Engineer: A methionine sits in the loop at the very start of our target, the head-tail connector protein from Eubacteriales. The binder is an antibody Fv, numbered sequentially along each chain.

Target: MVMQDELEEIKNYLRIDFDDDDILLNTIILAGKEYIKNAIGYIDMGKPSFRVLLYTICADLYERRSYLIDKAIHTNKIIKSLILQLQLAGEEEC

Starting Fv: VH: EVQLVESGGGLVQPGGSLRLSCAASGFTFDYYYIHWVRQAPGKGLEWVAGIYPYSGRAYYADSVKGRFTISADTSKNTAYLQMNSLRAEDTAVYYCARGNGDYYPDFDYWGQGTLVTVSS VL: DIQMTQSPSSLSASVGDRVTITCRASQDISKYLAWYQQKPGKAPKLLISWASSLQSGVPSRFSGSGSGTDFTLTISSLQPEDFATYYCQQSYTETFTFGQGTKVEIK

Co-folded model of the target and the binder:
Amino acid sequence: MVMQDELEEIKNYLRIDFDDDDILLNTIILAGKEYIKNAIGYIDMGKPSFRVLLYTICADLYERRSYLIDKAIHTNKIIKSLILQLQLAGEEEC
Amino acid sequence: EVQLVESGGGLVQPGGSLRLSCAASGFTFDYYYIHWVRQAPGKGLEWVAGIYPYSGRAYYADSVKGRFTISADTSKNTAYLQMNSLRAEDTAVYYCARGNGDYYPDFDYWGQGTLVTVSS
Amino acid sequence: DIQMTQSPSSLSASVGDRVTITCRASQDISKYLAWYQQKPGKAPKLLISWASSLQSGVPSRFSGSGSGTDFTLTISSLQPEDFATYYCQQSYTETFTFGQGTKVEIK
Repeated sequence: MVMQDELEEIKNYLRIDFDDDDILLNTIILAGKEYIKNAIGYIDMGKPSFRVLLYTICADLYERRSYLIDKAIHTNKIIKSLILQLQLAGEEEC
Repeated sequence: EVQLVESGGGLVQPGGSLRLSCAASGFTFDYYYIHWVRQAPGKGLEWVAGIYPYSGRAYYADSVKGRFTISADTSKNTAYLQMNSLRAEDTAVYYCARGNGDYYPDFDYWGQGTLVTVSS
Repeated sequence: DIQMTQSPSSLSASVGDRVTITCRASQDISKYLAWYQQKPGKAPKLLISWASSLQSGVPSRFSGSGSGTDFTLTISSLQPEDFATYYCQQSYTETFTFGQGTKVEIK
């Protein structure tokens, strides 16, 4: 379940001021979070790097009208770089 | 170093009011949900309310809607629970807890709790 | 609201025993389930998030499993410090609900 604040933050990032795509956005947000958790091993949306990563994934998937997250990562170097940085940060905390 | 410290509990008569405070430190207060979870004596845990301090958006359990108000002051890193029209069944230890963020707000840090007793 | 039902309500066990606690949700909640430990007079402590992800600093004898409606917390070899009350909690909806608790007592 996507919290209303998360939906509003994503809509603000994407500059969306209408509600027509809320169901699609909710699905994209959840898919993005699941991918991040599986790829990195943890998620912490209180940290800016996790927020930017999710917003960037959502922006790419929304533009494509797609949930093919693996394709977004292969074509978006910022997403790929952030995932690697967060994986390394998680290893250091242990 | 994440810390949550509750205060403001005490004895109050039915129908009375009380305001609880949760002082937070060790994290970026604006972007973590802050929740109140209560536990009546000898009973289980009950979620009461939550707030996202950056937006001020608040969420309430049905049992307290219209009587309780959660708020946050980001300049003081403090959340509040204003409790009005108190009833005997509101008697509990009230915990402040931080959501670890995200699509599942696991409550990863908790305060020590503050006791609220509603009795004539 | 999603109702969370724990079983058993209490149990007695000896040090070294394998302990299993179950939690059932009234609807499919995917893996949006957490487990907490609470000792008398203390705040709860998060043990497991997302059904099976162990929190940092939690001993590996704790494990969680399940998805959908049926979830399990297992303590592989009970230790003296594990005598406590355990709660499950769903985070699938914004009205987070807890199970009623399972008290694990020394035999």

How do they meet?

Analyst: Every structure and outcome here is computed, not measured. That methionine, target M3, lies against heavy-chain Y33 and Y59 and light-chain E94 and F96. Target D5 hydrogen-bonds with heavy-chain Y33, S55 and Y59 and forms a salt bridge with heavy-chain R57. Heavy-chain Y31, Y32 and D102 cover the target's loop from I43 to G46.

Engineer: What does heavy-chain Y33→E do?

Analyst: The predicted effect is negative. This CDR-H1 tyrosine rests on target M3 and hydrogen-bonds to D5. The variant has no reliable pose, but glutamate presumably gives up the ring's packing and puts a negative charge beside an aspartate.

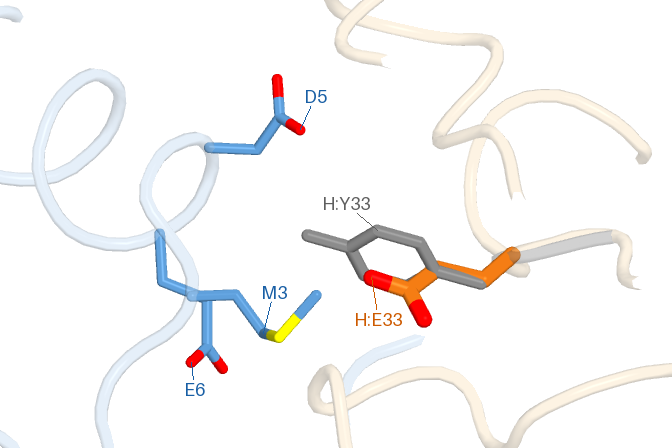
Heavy-chain Y33→E overlaid on the parent's pose near target M3, D5 and E6, with the old side chain gray, the new one orange and target residues blue. The close-ups each come from a single predicted structure, whose polar contacts are dashed; the discussion ignores those that don't recur across predictions.

Engineer: And heavy-chain Y32→F + Y33→Q + Y59→L with light-chain T93→S?

Analyst: That variant scores below the parent. In the parent, heavy-chain Y32 hydrogen-bonds to target D44, Y33 and Y59 engage M3 and D5, and light-chain T93 in CDR-L3 grazes M1. Losing the tyrosine hydroxyls may matter, but with no dependable pose, no single mutation can be blamed.

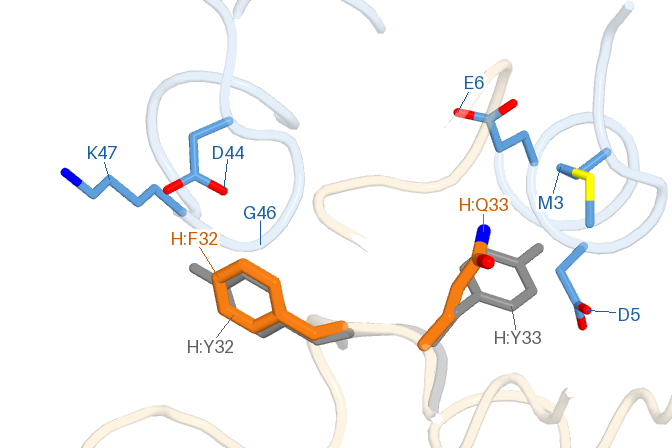
Heavy-chain Y32→F + Y33→Q overlaid on the parent's pose, with target M3, D5, D44 and G46.

Engineer: What about heavy-chain G101→T?

Analyst: It is expected to be a weaker binder. This CDR-H3 glycine has no lasting contact, and the variant's placement is uncertain. Threonine may restrict the loop unfavorably in this sequence context.

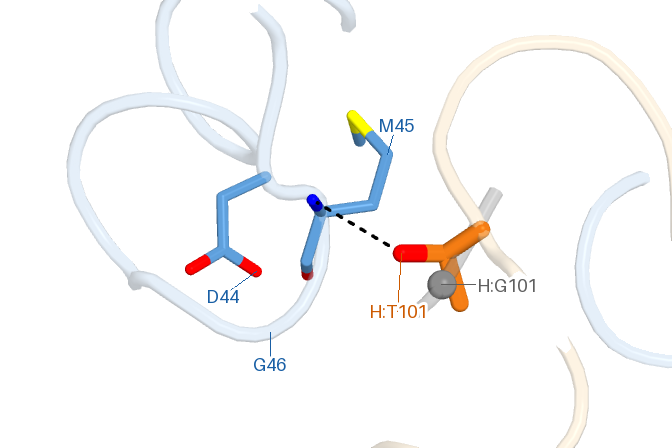
Heavy-chain G101→T with target D44, M45 and G46.

Engineer: How does light-chain F96→M fare?

Analyst: It scores about level with the parent, which stays. The CDR-L3 phenylalanine touches target M3, while methionine makes no consistent contact, so that packing seems dispensable here.

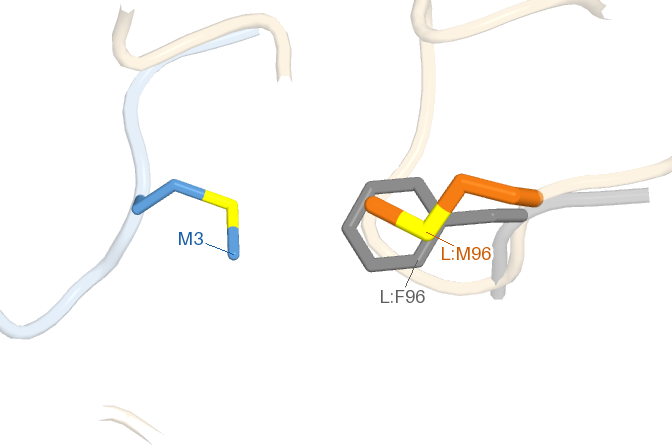
Light-chain F96→M beside target M3.

Engineer: What happens with heavy-chain Y104→L?

Analyst: It is predicted to destabilize the complex. This CDR-H3 tyrosine has no stable hold on the target, and the variant has no trustworthy pose, so contacts do not explain the loss.

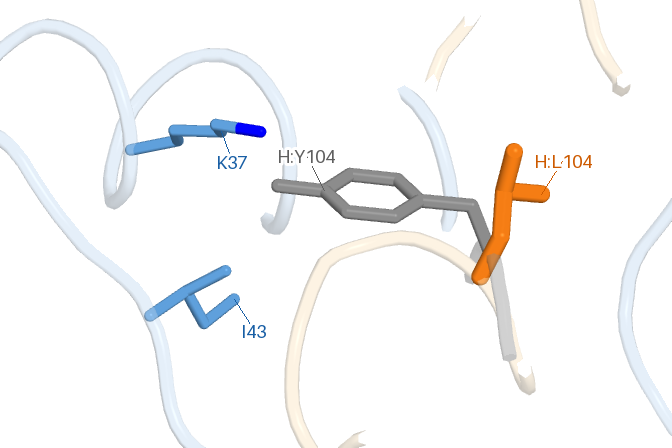
Heavy-chain Y104→L with target K37 and I43.

Engineer: And heavy-chain Y104→E?

Analyst: The predicted effect is negative, again without a clear pose. Since neither a hydrophobic nor an acidic replacement serves, the ring may support the shape of CDR-H3.

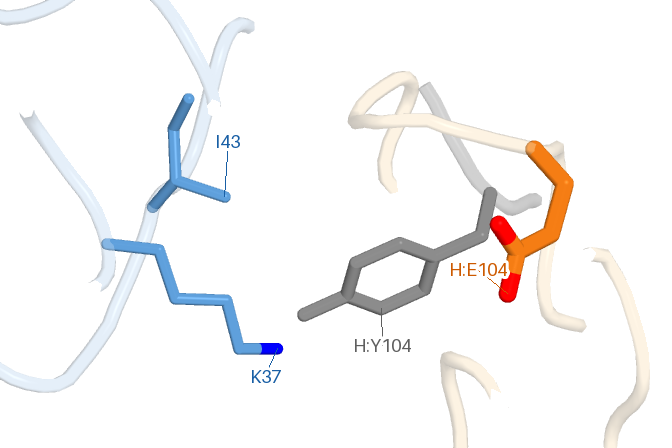
Heavy-chain Y104→E with target K37 and I43.

Engineer: What comes of heavy-chain Y54→R + G99→L + G101→T + Y103→I?

Analyst: This variant is expected to be a stronger binder and becomes the parent. In CDR-H2, Y54 only brushes target E9, whereas arginine forms a salt bridge with it, though near the target's positive R51. In CDR-H3, two glycines without lasting contacts give way to L99, which packs on target M3, and T101, which makes a backbone hydrogen bond to K33. I103 settles against target K33, K37 and I43, where tyrosine only skims the surface; lysine's long carbon stem suits such a partner.

Heavy-chain D102 also gains a bond to the target's M45 backbone, while Y32 loses its packing and Y52 its bond to E9. No mutation can take the credit individually, and G101→T is unfavorable alone, so context evidently matters.

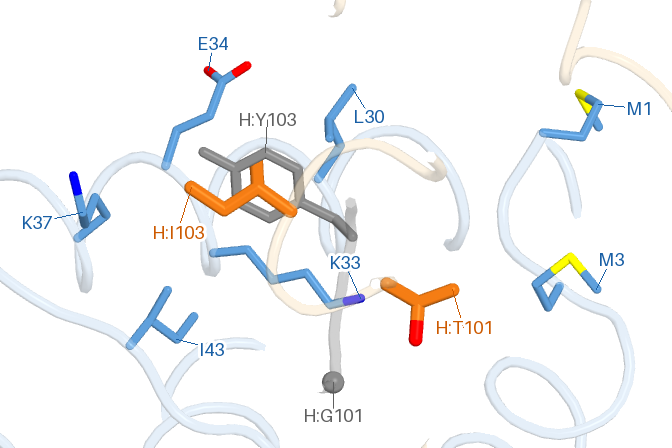
Heavy-chain Y103→I + G101→T with target residues including K33, E34, K37 and I43.

Engineer: What does heavy-chain D102→A do?

Analyst: It scores below the new parent. The CDR-H3 aspartate lies against target I43 and M45 and bonds to the M45 backbone, though close to the like-charged D44. Alanine makes only a backbone bond to target K33, and heavy-chain I103 and Y104 lose their packing on I43 and E34. Those losses apparently outweigh the relieved repulsion and small gains around target M3 and D5.

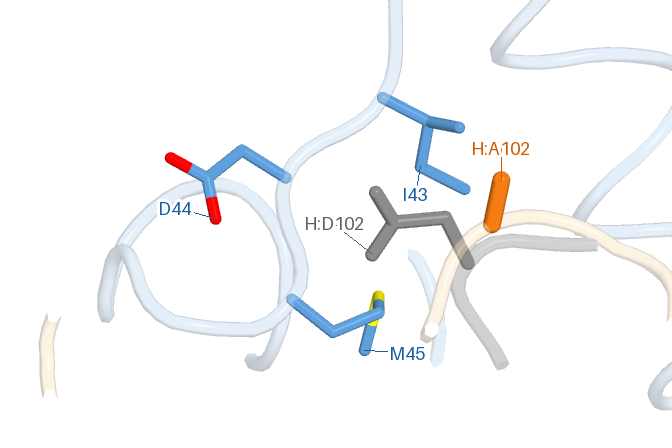
Heavy-chain D102→A with target I43, D44 and M45.

Engineer: And heavy-chain Y31→W?

Analyst: The predicted effect is neutral, so the parent stays. Both rings lie against target G46 and R51 from CDR-H1, and heavy-chain Y33 loses its packing on D5. The extra bulk seems to buy nothing.

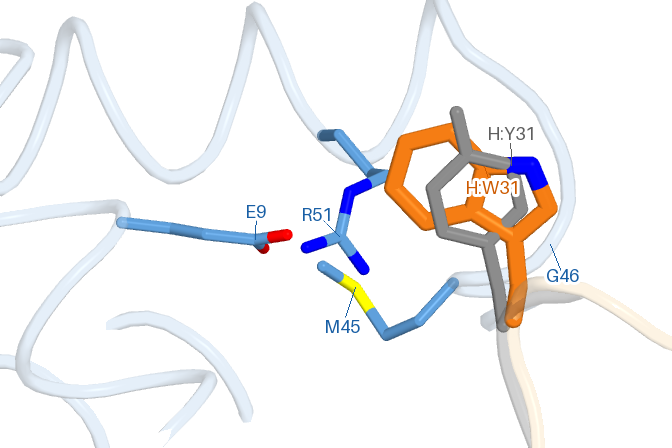
Heavy-chain Y31→W with target E9, M45, G46 and R51.

Engineer: How about heavy-chain D102→V?

Analyst: It is expected to be a much weaker binder, and no convincing pose emerges. Like alanine, valine cannot make aspartate's side-chain hydrogen bonds, and its branching may also strain the loop.

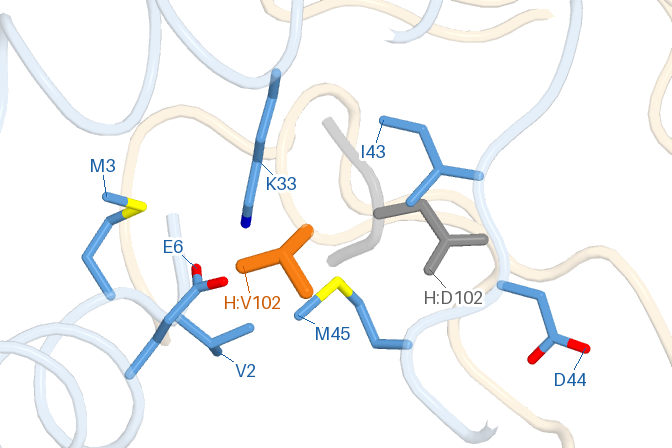
Heavy-chain D102→V with target residues including K33, I43, D44 and M45.

Engineer: What about heavy-chain Y31→F?

Analyst: It scores much the same as the parent and is not kept. Phenylalanine retains target R51 but leaves G46, while heavy-chain Y52 regains its bond to E9. All three aromatics perform alike, suggesting that a flat ring against the arginine is enough.

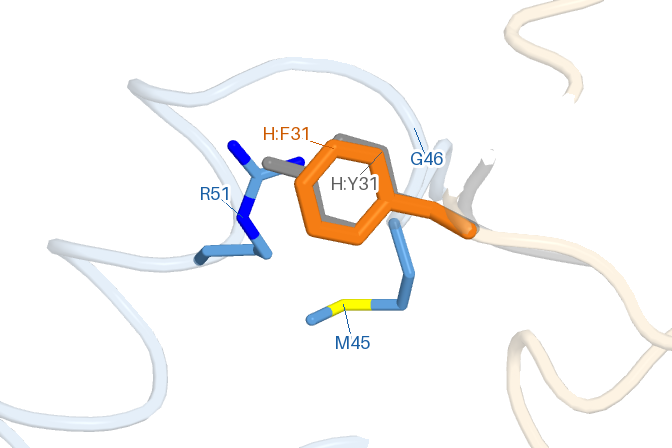
Heavy-chain Y31→F with target M45, G46 and R51.

Engineer: How does heavy-chain Y59→M fare?

Analyst: It is predicted to stabilize the complex and is carried forward. The CDR-H2 tyrosine hydrogen-bonds to target D5, whereas methionine only grazes M3. Elsewhere, heavy-chain Y32 gains a bond to the target's G46 backbone and Y52 one to E9, while R57 loses a salt bridge to E8. The benefit may come from neighbors settling differently, with D5 already well supplied with partners.

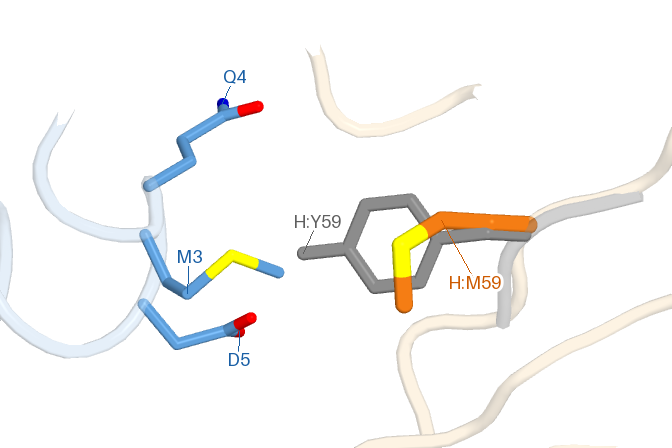
Heavy-chain Y59→M with target M3, Q4 and D5.

Engineer: And heavy-chain Y32→N + T101→E with light-chain Y92→F + E94→S?

Analyst: The predicted effect is strongly negative. In the parent, heavy-chain Y32 bonds to target D44 and G46, and T101 to K33. In CDR-L3, light-chain Y92 holds target M1, and E94 touches M3 and bonds to the Q4 backbone. The variant cannot be placed reliably; disturbing several anchors together is a plausible cause, but their shares are unknown.

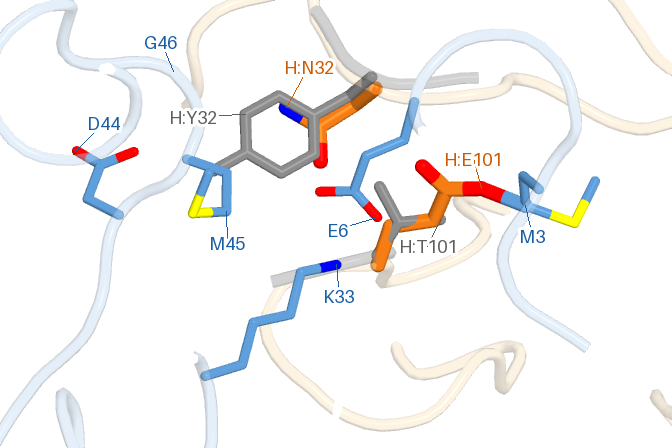
Heavy-chain T101→E + Y32→N with target residues including K33, D44, M45 and G46.

Engineer: What does heavy-chain N100→S do?

Analyst: It scores above the parent and replaces it. Neither side chain keeps a target contact, so the smaller one probably acts through the shape of CDR-H3. Heavy-chain Y31 gains a hydrogen bond to target R51, Y33 to the D5 backbone and T101 to the M45 backbone. Heavy-chain D102 moves away from the like-charged D44 and off I43, and Y32 loses its G46 bond.

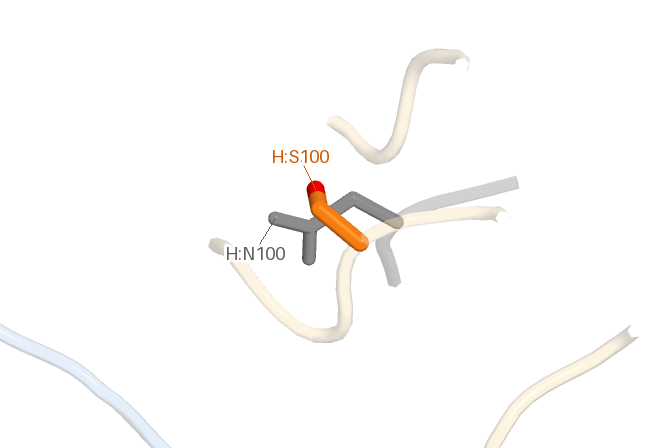
Heavy-chain N100→S, with no target residue near enough to draw.

Engineer: What about heavy-chain Y31→N + Y32→F + L99→A with light-chain F96→L?

Analyst: That variant scores far below the parent. It changes the heavy-chain ring against target R51, the hydroxyl bonding to D44, and two residues packing on M3, heavy-chain L99 and light-chain F96. Thinning all those contacts could explain it, but there is no credible pose and no mutation is isolated.

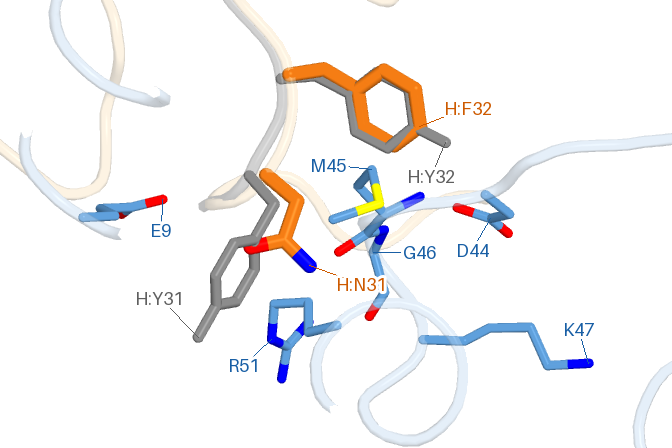
Heavy-chain Y31→N + Y32→F overlaid on the parent's pose, with target residues including D44, G46 and R51.

Engineer: And heavy-chain Y33→W?

Analyst: It is predicted to destabilize the complex severely. Tryptophan still packs on target M3 and D5, but tyrosine's hydrogen bonds to the D5 side chain and backbone disappear. Taken with the glutamate result, this suggests the position needs both a ring and a well-placed hydroxyl.

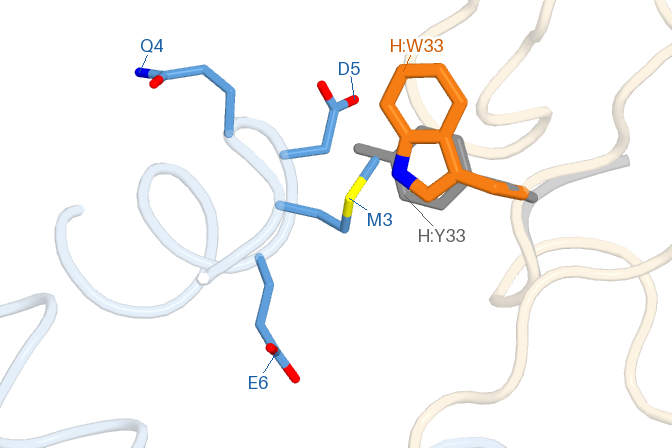
Heavy-chain Y33→W with target M3, Q4, D5 and E6.

Engineer: What happens with heavy-chain T28→G?

Analyst: The predicted effect is positive, and the mutation is kept. The CDR-H1 threonine touches target G46 and bonds to its backbone, while glycine hardly reaches it. Heavy-chain R54 gains packing on target E9, but Y31 loses its G46 contact and its R51 hydrogen bond. The contacts do not readily explain the gain; added loop flexibility is one possibility.

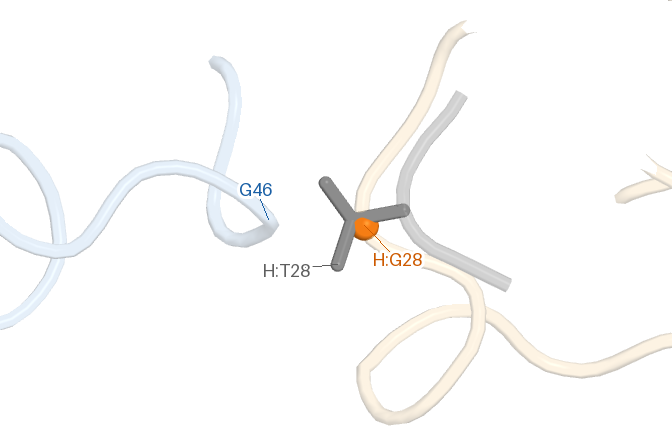
Heavy-chain T28→G beside target G46.

Engineer: Which design is best overall?

Analyst: That one, carrying heavy-chain T28→G + Y54→R + Y59→M + G99→L + N100→S + G101→T + Y103→I and the original light chain. It is expected to be a far stronger binder than the start, and its modelled interface is confident.

Final Fv: VH: EVQLVESGGGLVQPGGSLRLSCAASGFGFDYYYIHWVRQAPGKGLEWVAGIYPRSGRAMYADSVKGRFTISADTSKNTAYLQMNSLRAEDTAVYYCARLSTDIYPDFDYWGQGTLVTVSS VL: DIQMTQSPSSLSASVGDRVTITCRASQDISKYLAWYQQKPGKAPKLLISWASSLQSGVPSRFSGSGSGTDFTLTISSLQPEDFATYYCQQSYTETFTFGQGTKVEIK

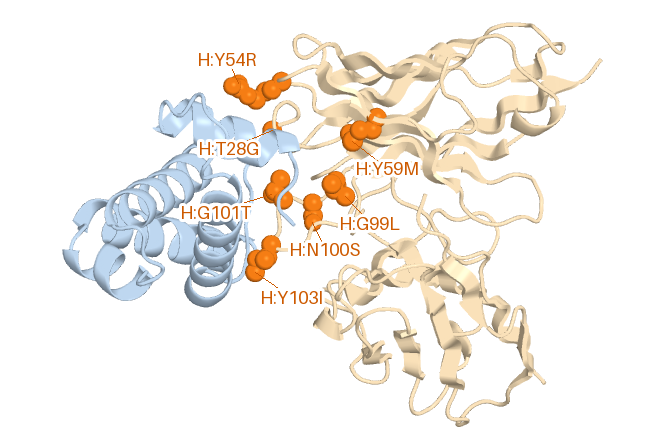
The whole final complex, with the target pale blue, the binder pale orange and side chains that differ from the start as orange spheres.

Engineer: So what does this target want from a binder?

Analyst: The predictions favor nonpolar packing around target M3, supplied by heavy-chain Y33, L99 and P105, with light-chain E94 and Y32 bonding to the nearby Q4 and M1 backbones. The acidic D5 and E9 suit hydroxyls and arginines: heavy-chain Y33, S55 and R57 for D5, and Y52 and R54 for E9.

They also favor an aromatic at heavy-chain position 31 against target R51, and keeping heavy-chain Y32 bonded to D44, though it is only ever changed in combination. In CDR-H3, T101 bonds to the target's M45 backbone, D102 ends up in a salt bridge with K37, and I103 lies against K33, E34 and K37. Small residues are preferred at heavy-chain positions 28 and 100, and methionine over tyrosine at 59.

The mutations to avoid, by these predictions, are replacing heavy-chain Y33, even with a larger ring, making D102 nonpolar, trading Y104 for leucine or glutamate, and removing several anchors at once.